# A nanobody against an ASCH domain protein, edit by edit

The surface our binder covers combines helix and loop, with exposed tryptophans on one side and a proline-rich stretch on the other. It belongs to an ASCH domain-containing protein from Micrococcaceae, and the binder is a nanobody.

Target sequence: MKALTVRQPWAWAIISGAKTVENRTRRTHHRGRIAIHVAKRPDPDAIWDQEAIPANFGNVIGTVEIVGCHHADDCARHLTRKEGPYTEHCSPFANPDAWHWELAGARPVTPFPATGKLGLWQIDMEETPS

Starting binder: QVQLVESGGGLVQAGASLRLSCAASGSYSDGLITIMGWYRQAPGKQRELVAAIITFINRTNYADSVKGRFTISRDRAKNMVYLQMNSLKPEDTAVYYCNFELHYLGEREDSWGQGTQVTVSS

Structure prediction before any mutation:
Amino acid sequence: MKALTVRQPWAWAIISGAKTVENRTRRTHHRGRIAIHVAKRPDPDAIWDQEAIPANFGNVIGTVEIVGCHHADDCARHLTRKEGPYTEHCSPFANPDAWHWELAGARPVTPFPATGKLGLWQIDMEETPS
Amino acid sequence: QVQLVESGGGLVQAGASLRLSCAASGSYSDGLITIMGWYRQAPGKQRELVAAIITFINRTNYADSVKGRFTISRDRAKNMVYLQMNSLKPEDTAVYYCNFELHYLGEREDSWGQGTQVTVSS
Repeated sequence: MKALTVRQPWAWAIISGAKTVENRTRRTHHRGRIAIHVAKRPDPDAIWDQEAIPANFGNVIGTVEIVGCHHADDCARHLTRKEGPYTEHCSPFANPDAWHWELAGARPVTPFPATGKLGLWQIDMEETPS
Repeated sequence: QVQLVESGGGLVQAGASLRLSCAASGSYSDGLITIMGWYRQAPGKQRELVAAIITFINRTNYADSVKGRFTISRDRAKNMVYLQMNSLKPEDTAVYYCNFELHYLGEREDSWGQGTQVTVSS
């Protein structure tokens, strides 16, 4: 399975289901389920409730599916309201001047340690049907 | 369970200001409220997003129709969310709803208030 290393609180935001877009400097052609691994260092510019959000530094905390990828300049779906309370924009988490990796079907796992790497990296992880 | 109560609506003239308040009560179990938002629904129209806050960072989003006129804010200590509405127009006439998105273990749960009427006369 592929894995992606993400800084807190964004790794938690992905696995919670709140963050459906990951901002990256590079596009991906990968599609399918990936593991979310928590970076050792959190985002220094984020303020977050560390008592409510477990740190889980250096752990895999869940899986999510990459279902698409587009550049912020091509976020045409931000121009008109579609459906639901937050479909007016690509995502409230989307950044300008970035590649938006589209995420769906986030699922938590019991956290376990792993050594992270840059970009999409290979983790030895059993597939489970759930 | 989270219960939301909006207040501060009313009848005003075009160009006036109003401040809506949203009070949250009840228990926050194991989840976290991740997004707080204001929505509105005019008669015969779909409910639309007006403004949102991502609670664990300082990020706000606005509908294009309200940018520069409306400001969403929160008071963490009082568990309150506000919508400051300036330069009101007749097209802002709607029922305004407060919404909290709670996320826990990949599950999303929305809490909605009953709404507060805003009417803007020309």

Every structure here, and every verdict on binding, comes from computation rather than measurement. Numbering runs sequentially along each chain, not by an antibody scheme. Each trial edits the binder that is best so far, which we call the parent.

## Trial 1: isoleucine 57 to aspartate, histidine 103 to tyrosine

This pair is predicted to far outperform the starting design, and both edits carry forward. In CDR2, Asp57 stays against the target's Trp10 but gives up its Ala46. In CDR3, Tyr103 covers the target's Ser16, Gly17 and Ala18, as histidine did. Such similar contacts do not explain the gain or tell us which edit earns it.

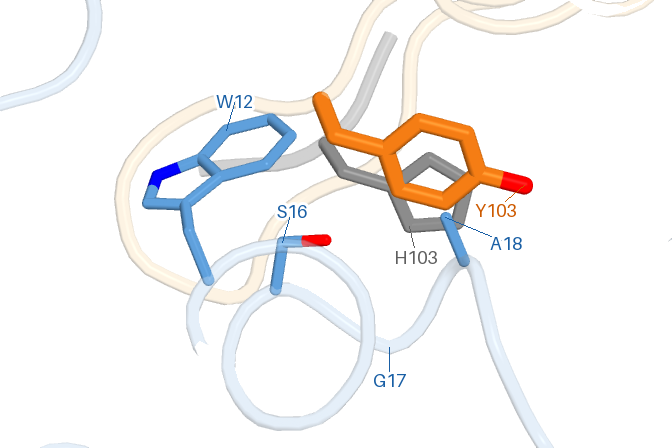
Histidine 103 (gray) to tyrosine (orange), with the target's Trp12, Ser16, Gly17 and Ala18 in blue. Dashes in these pictures mark polar contacts in a single prediction; a bond that most other predictions lack is treated as absent in the text.

## Trial 2: serine 29 to tryptophan, arginine 59 to isoleucine

If the binder takes on these edits, its engagement will likely be severely impaired. The variant cannot be placed reliably on the target. In the parent, Ser29 of CDR1 only grazes the target's Ala52, while Arg59 of CDR2 hydrogen-bonds to the target's Asn95 and Phe93 backbone. Isoleucine's side chain cannot make those bonds, though the bulky tryptophan may also be responsible.

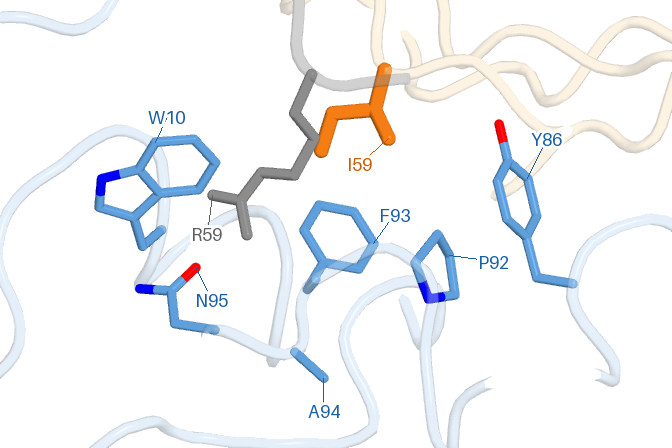
Arginine 59 to isoleucine, with the target's Pro92, Phe93, Ala94 and Asn95.

## Trial 3: asparagine 61 to tyrosine

Carrying this edit, the binder is expected to bind better, and it becomes the parent. In CDR2, asparagine merely brushed the target's Pro92. Tyrosine lies against the target's Pro85, His89 and Pro92, and hydrogen-bonds to the Pro92 backbone. Aromatic rings fit well against prolines, which plausibly helps. The binder's Arg59 also gains bonds to the target's Pro92 and Ala94 backbone.

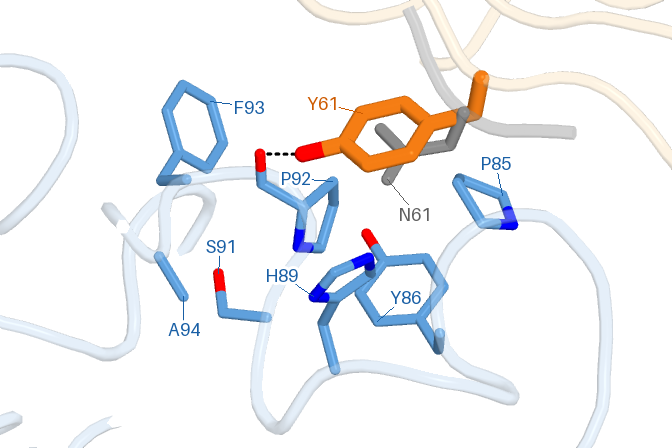
Asparagine 61 to tyrosine, with the target's Pro85, His89 and Pro92.

## Trial 4: isoleucine 35 to methionine, threonine 55 to leucine

By the model's reckoning, this variant is a much weaker binder. In CDR1, Met35 keeps the target's Pro85 and Pro92 but loses its Tyr86. In CDR2, Leu55 skims the target's Ile47, as threonine did. The contacts change too little to explain the drop, though losing two beta-branched side chains might loosen the loops.

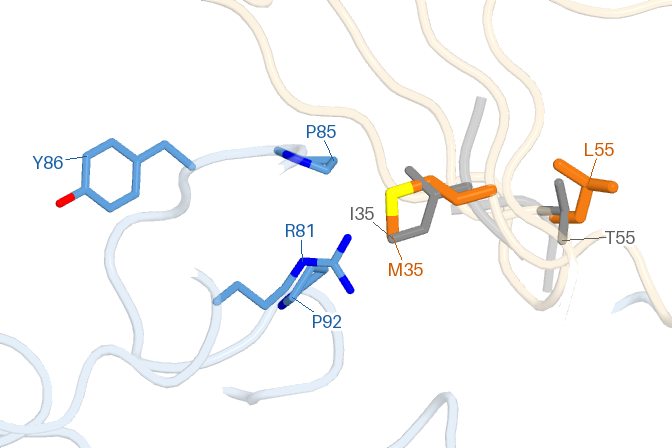
Isoleucine 35 to methionine and threonine 55 to leucine, with the target's Pro85, Tyr86 and Pro92.

## Trial 5: leucine 32 to isoleucine

With this edit, the binder likely ranks alongside the parent, so we keep leucine. This CDR1 position still meets the target's Trp12 and now also its Ala52 and Ile53. Either hydrophobic side chain seems to serve.

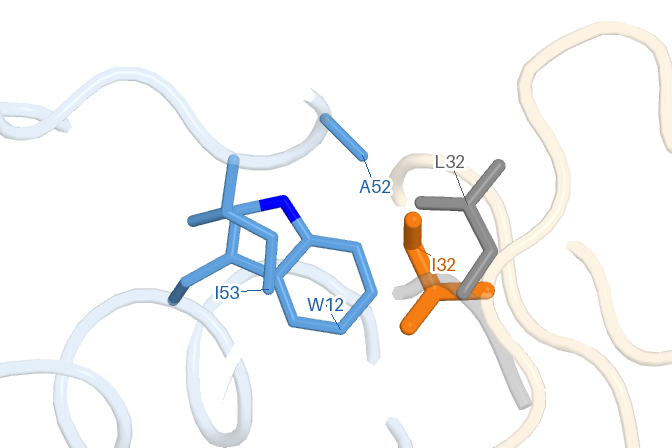
Leucine 32 to isoleucine, with the target's Trp12, Ala52 and Ile53.

## Trial 6: alanine 52 to tyrosine, tyrosine 61 to phenylalanine

Here the edits lower predicted binding. The binder's Tyr52, in CDR2, meets the target's Tyr86 and Pro92, where alanine met Pro85. Phe61 leaves both prolines for the target's Glu88 and loses the backbone hydrogen bond. The missing hydroxyl may matter, or the new tyrosine may crowd its neighbor out.

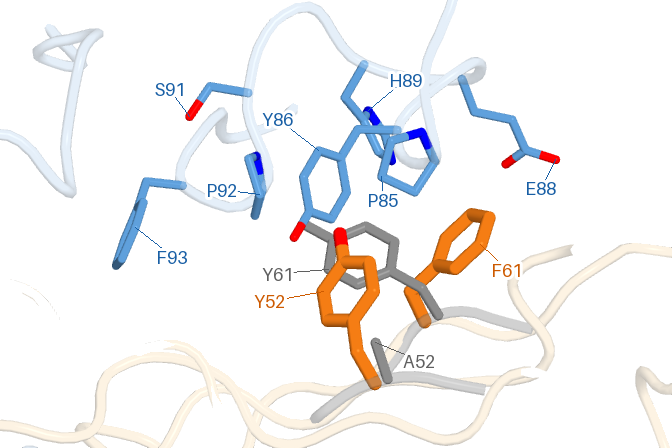
Alanine 52 to tyrosine and tyrosine 61 to phenylalanine, with the target's Pro85, Tyr86, Glu88 and Pro92.

## Trial 7: tyrosine 61 to glutamate

This variant is computed to underperform the parent by a wide margin. Glu61 rests on the target's Tyr86, abandoning its Pro85, His89 and Pro92, and the binder's Arg59 loses its bond to Pro92. A flexible, charged side chain appears a poor substitute for a ring on this proline surface.

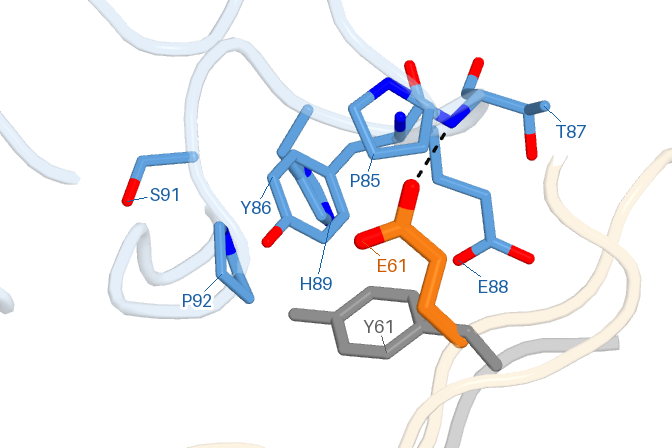
Tyrosine 61 to glutamate, with the target's Pro85, Tyr86, His89 and Pro92.

## Trial 8: arginine 59 to alanine, tyrosine 103 to phenylalanine

With these edits, engagement will likely be greatly impaired. Phe103 preserves tyrosine's contacts. Ala59, however, trades arginine's bonds to the target's Pro92, Ala94 and Asn95 for a backbone bond to its Tyr86, and the binder's Tyr61 leaves Pro92. That points toward position 59, without isolating it.

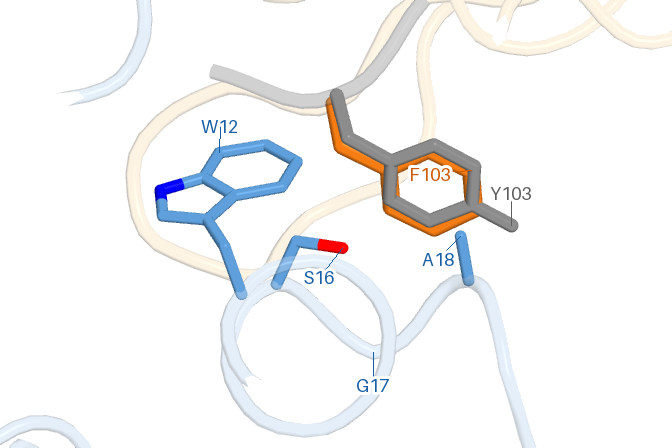
Tyrosine 103 to phenylalanine, with the target's Trp12, Ser16, Gly17 and Ala18.

## Trial 9: isoleucine 35 to phenylalanine, phenylalanine 56 to valine

Carrying this pair, the binder is predicted to bind far worse, and no dependable complex emerges. In the parent, Phe56 of CDR2 nestles among the target's Pro9, Trp10, Trp12, Trp48, Ile53 and Phe93. Valine probably underfills that hydrophobic site, while a ring at binder position 35 may crowd the target's prolines.

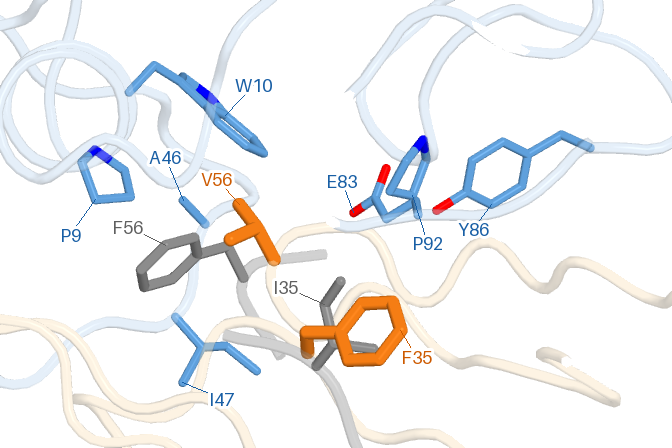
Isoleucine 35 to phenylalanine and phenylalanine 56 to valine, with the target's Pro9, Trp10, Tyr86 and Pro92.

## Trial 10: tyrosine 61 to valine, arginine 108 to aspartate

The model rates this variant a far weaker binder and leaves its position uncertain. Arg108 in CDR3 sits near the target's Arg81, so reversing its charge could relieve repulsion. But Val61 lacks tyrosine's ring and hydroxyl, a loss that may outweigh any relief.

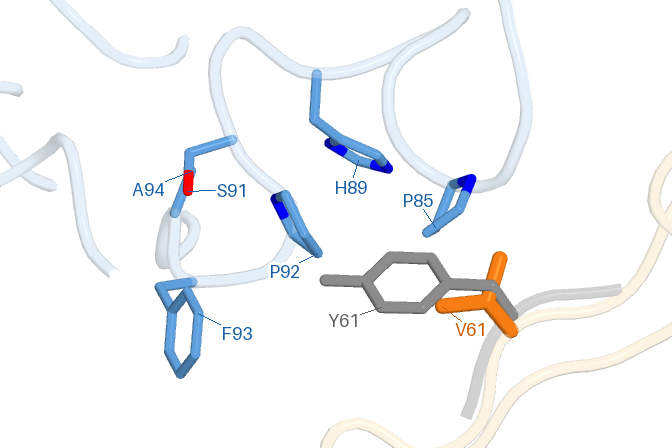
Tyrosine 61 to valine, laid onto the parent's pose, with the target's Pro85, His89 and Pro92.

## Trial 11: arginine 59 to serine, tyrosine 61 to glutamate

With both edits, the binder likely ranks far below the parent. Ser59 only grazes the target's Tyr86, while Glu61 touches the target's Pro85 and bonds to the Tyr86 backbone. Neither holds Pro92 any longer. Glu61 alone was already very costly, so we cannot judge serine's share.

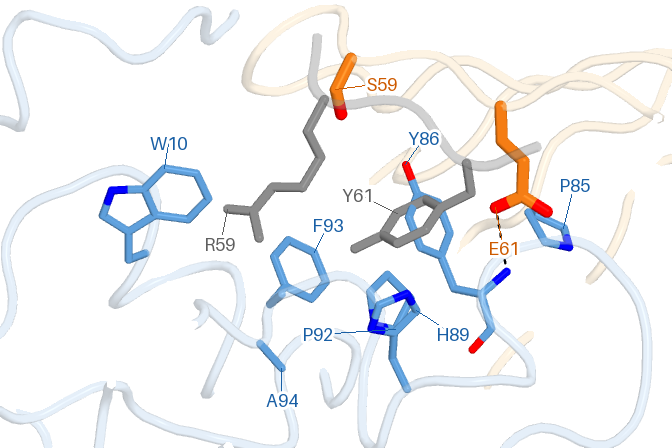
Arginine 59 to serine and tyrosine 61 to glutamate, with the target's Pro85, Tyr86 and Pro92.

## Trial 12: aspartate 57 to valine

Here one edit sharply lowers predicted binding. Both side chains touch the target's Trp10, so the direct contact does not explain it. Nearby, the binder's Arg59 stops resting on the target's Phe93, and the binder's Tyr61 releases the target's Pro92. Aspartate may help shape CDR2, which would also fit its replacing isoleucine in the first trial.

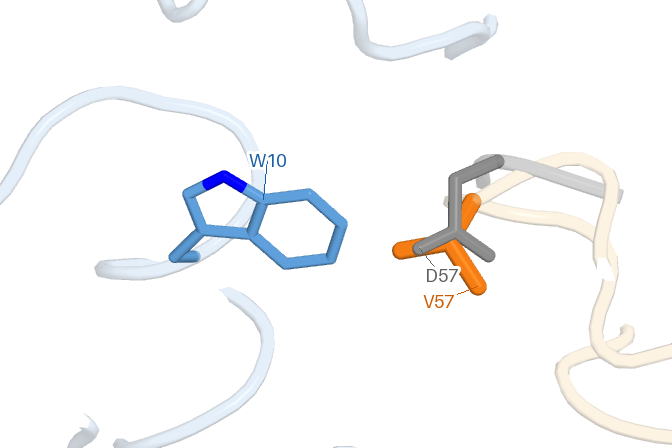
Aspartate 57 to valine, with the target's Trp10.

## Trial 13: alanine 52 to lysine, arginine 59 to phenylalanine

This pair is predicted to fall far short of the parent. The binder shifts on the target, with Lys52 meeting the target's Pro92 instead of Pro85 and Phe59 finding no stable partner. A phenyl ring cannot replace arginine's hydrogen bonds, and the long lysine may add crowding.

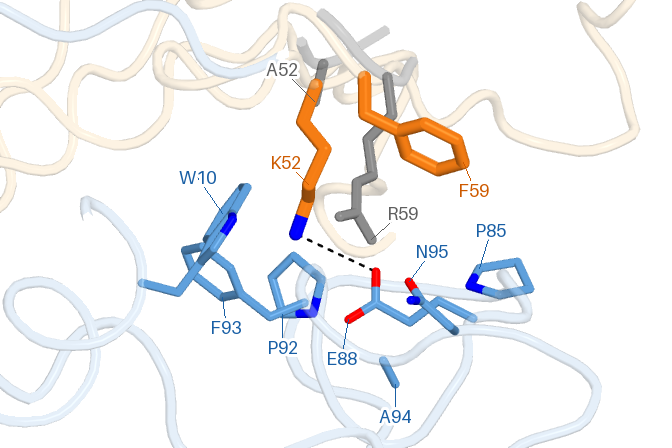
Alanine 52 to lysine and arginine 59 to phenylalanine, with the target's Pro85, Pro92, Phe93 and Asn95.

## Trial 14: threonine 55 to tyrosine, arginine 59 to glutamate

If the binder takes on these edits, its engagement will likely suffer badly. Tyr55 remains peripheral, skimming the target's Ile47 and Asp49. Glu59 loses arginine's bonds and just brushes the target's Tyr86. Backbone carbonyls need hydrogen-bond donors, and a carboxylate offers none, which may explain much of the loss.

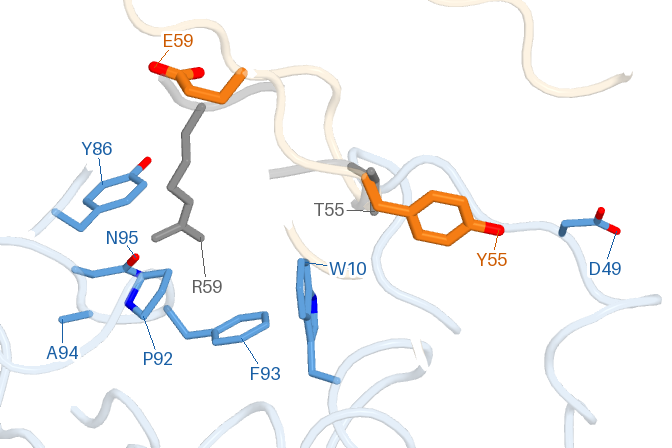
Threonine 55 to tyrosine and arginine 59 to glutamate, with the target's Asp49, Tyr86, Pro92 and Asn95.

## Trial 15: tyrosine 103 to arginine, glycine 106 to serine

Carrying these CDR3 edits, the binder is expected to bind worse. Arg103 keeps the target's Ser16 and Ala18 but exchanges its Gly17 for Trp12. Ser106, like glycine, touches the target only lightly. A flat ring may suit these small residues better, or the loop may need glycine's flexibility.

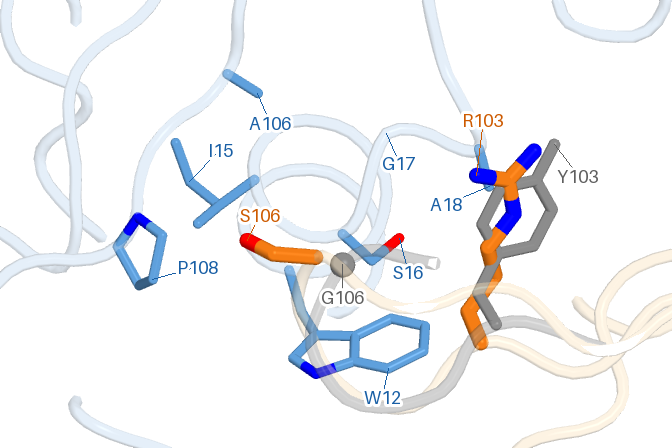
Tyrosine 103 to arginine and glycine 106 to serine, with the target's Trp12, Ser16, Gly17 and Ala18.

## Trial 16: isoleucine 54 to valine, glutamate 107 to aspartate

By the model's reckoning, this variant is a stronger binder, and it becomes the parent. In CDR2, Val54 keeps the target's Phe93 but releases its Pro92. In CDR3, Asp107 grazes the target's Ser16, as glutamate did. The binder's Thr34, Ala63 and Leu105 gain contact with the target's Phe93, Pro85 and Trp12, respectively. Shorter side chains may let the surfaces settle together, but neither edit can claim the credit alone.

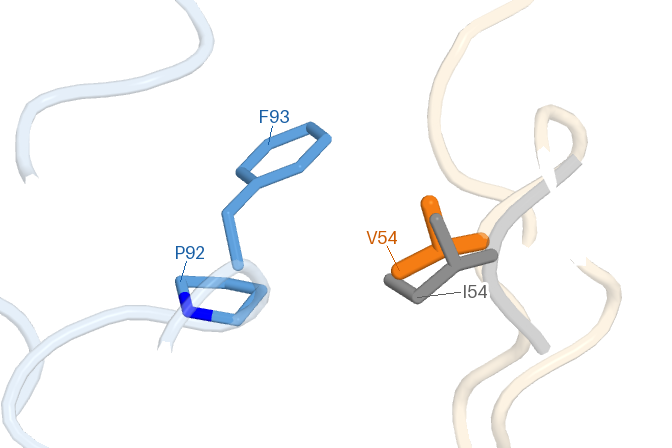
Isoleucine 54 to valine, with the target's Pro92 and Phe93.

## Trial 17: arginine 59 to methionine, tyrosine 103 to leucine

With this pair, the binder likely ranks far below the parent, and its placement is unreliable. Methionine has length but lacks arginine's hydrogen-bond donors. Leucine cannot reproduce the bond that Tyr103 makes in this parent to the target's Arg81. Either loss could matter.

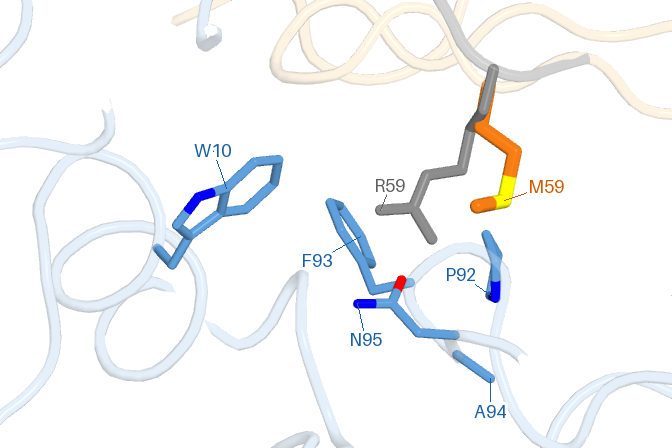
Arginine 59 to methionine, laid onto the parent's pose, with the target's Pro92, Phe93, Ala94 and Asn95.

## The final design and what the target wants

The best design comes from trial 16 and carries Val54, Asp57, Tyr61, Tyr103 and Asp107. It is predicted to bind far better than the start, with a confidently modelled interface.

Final binder: QVQLVESGGGLVQAGASLRLSCAASGSYSDGLITIMGWYRQAPGKQRELVAAIVTFDNRTYYADSVKGRFTISRDRAKNMVYLQMNSLKPEDTAVYYCNFELYYLGDREDSWGQGTQVTVSS

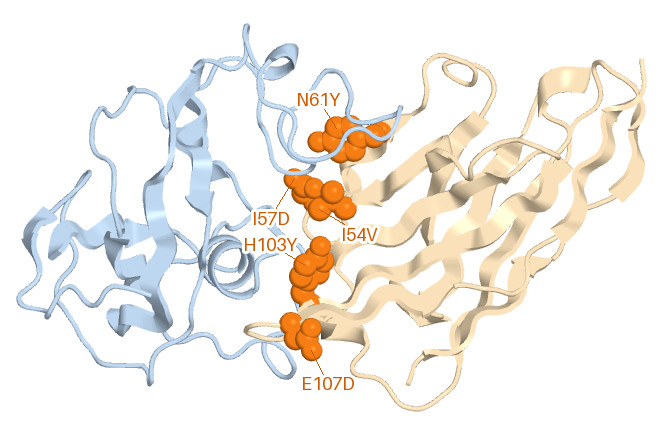
The final complex, with the target in pale blue, the binder in pale orange and the changed side chains as orange spheres.

The predictions favor a binder anchored by CDR2. Position 61 wants tyrosine, lying across the target's prolines and bonding to the backbone. Position 57 prefers aspartate to valine. Position 59 appears to need arginine's long reach and donors for the target's Pro92 to Asn95: every variant without it fares far worse, though each carries a second edit. Phe56 fills the target's tryptophan-rich site, and its ring seems worth keeping.

Around that core, the predictions favor tyrosine at binder position 103, over the target's Ser16 to Ala18, either leucine or isoleucine at 32, and the pairing of Val54 with Asp107. They argue against glutamate at 61 and against removing the donors at 59. More tentatively, since these edits come only in pairs, they discourage replacing Ile35 or enlarging the binder's Ala52 and Thr55.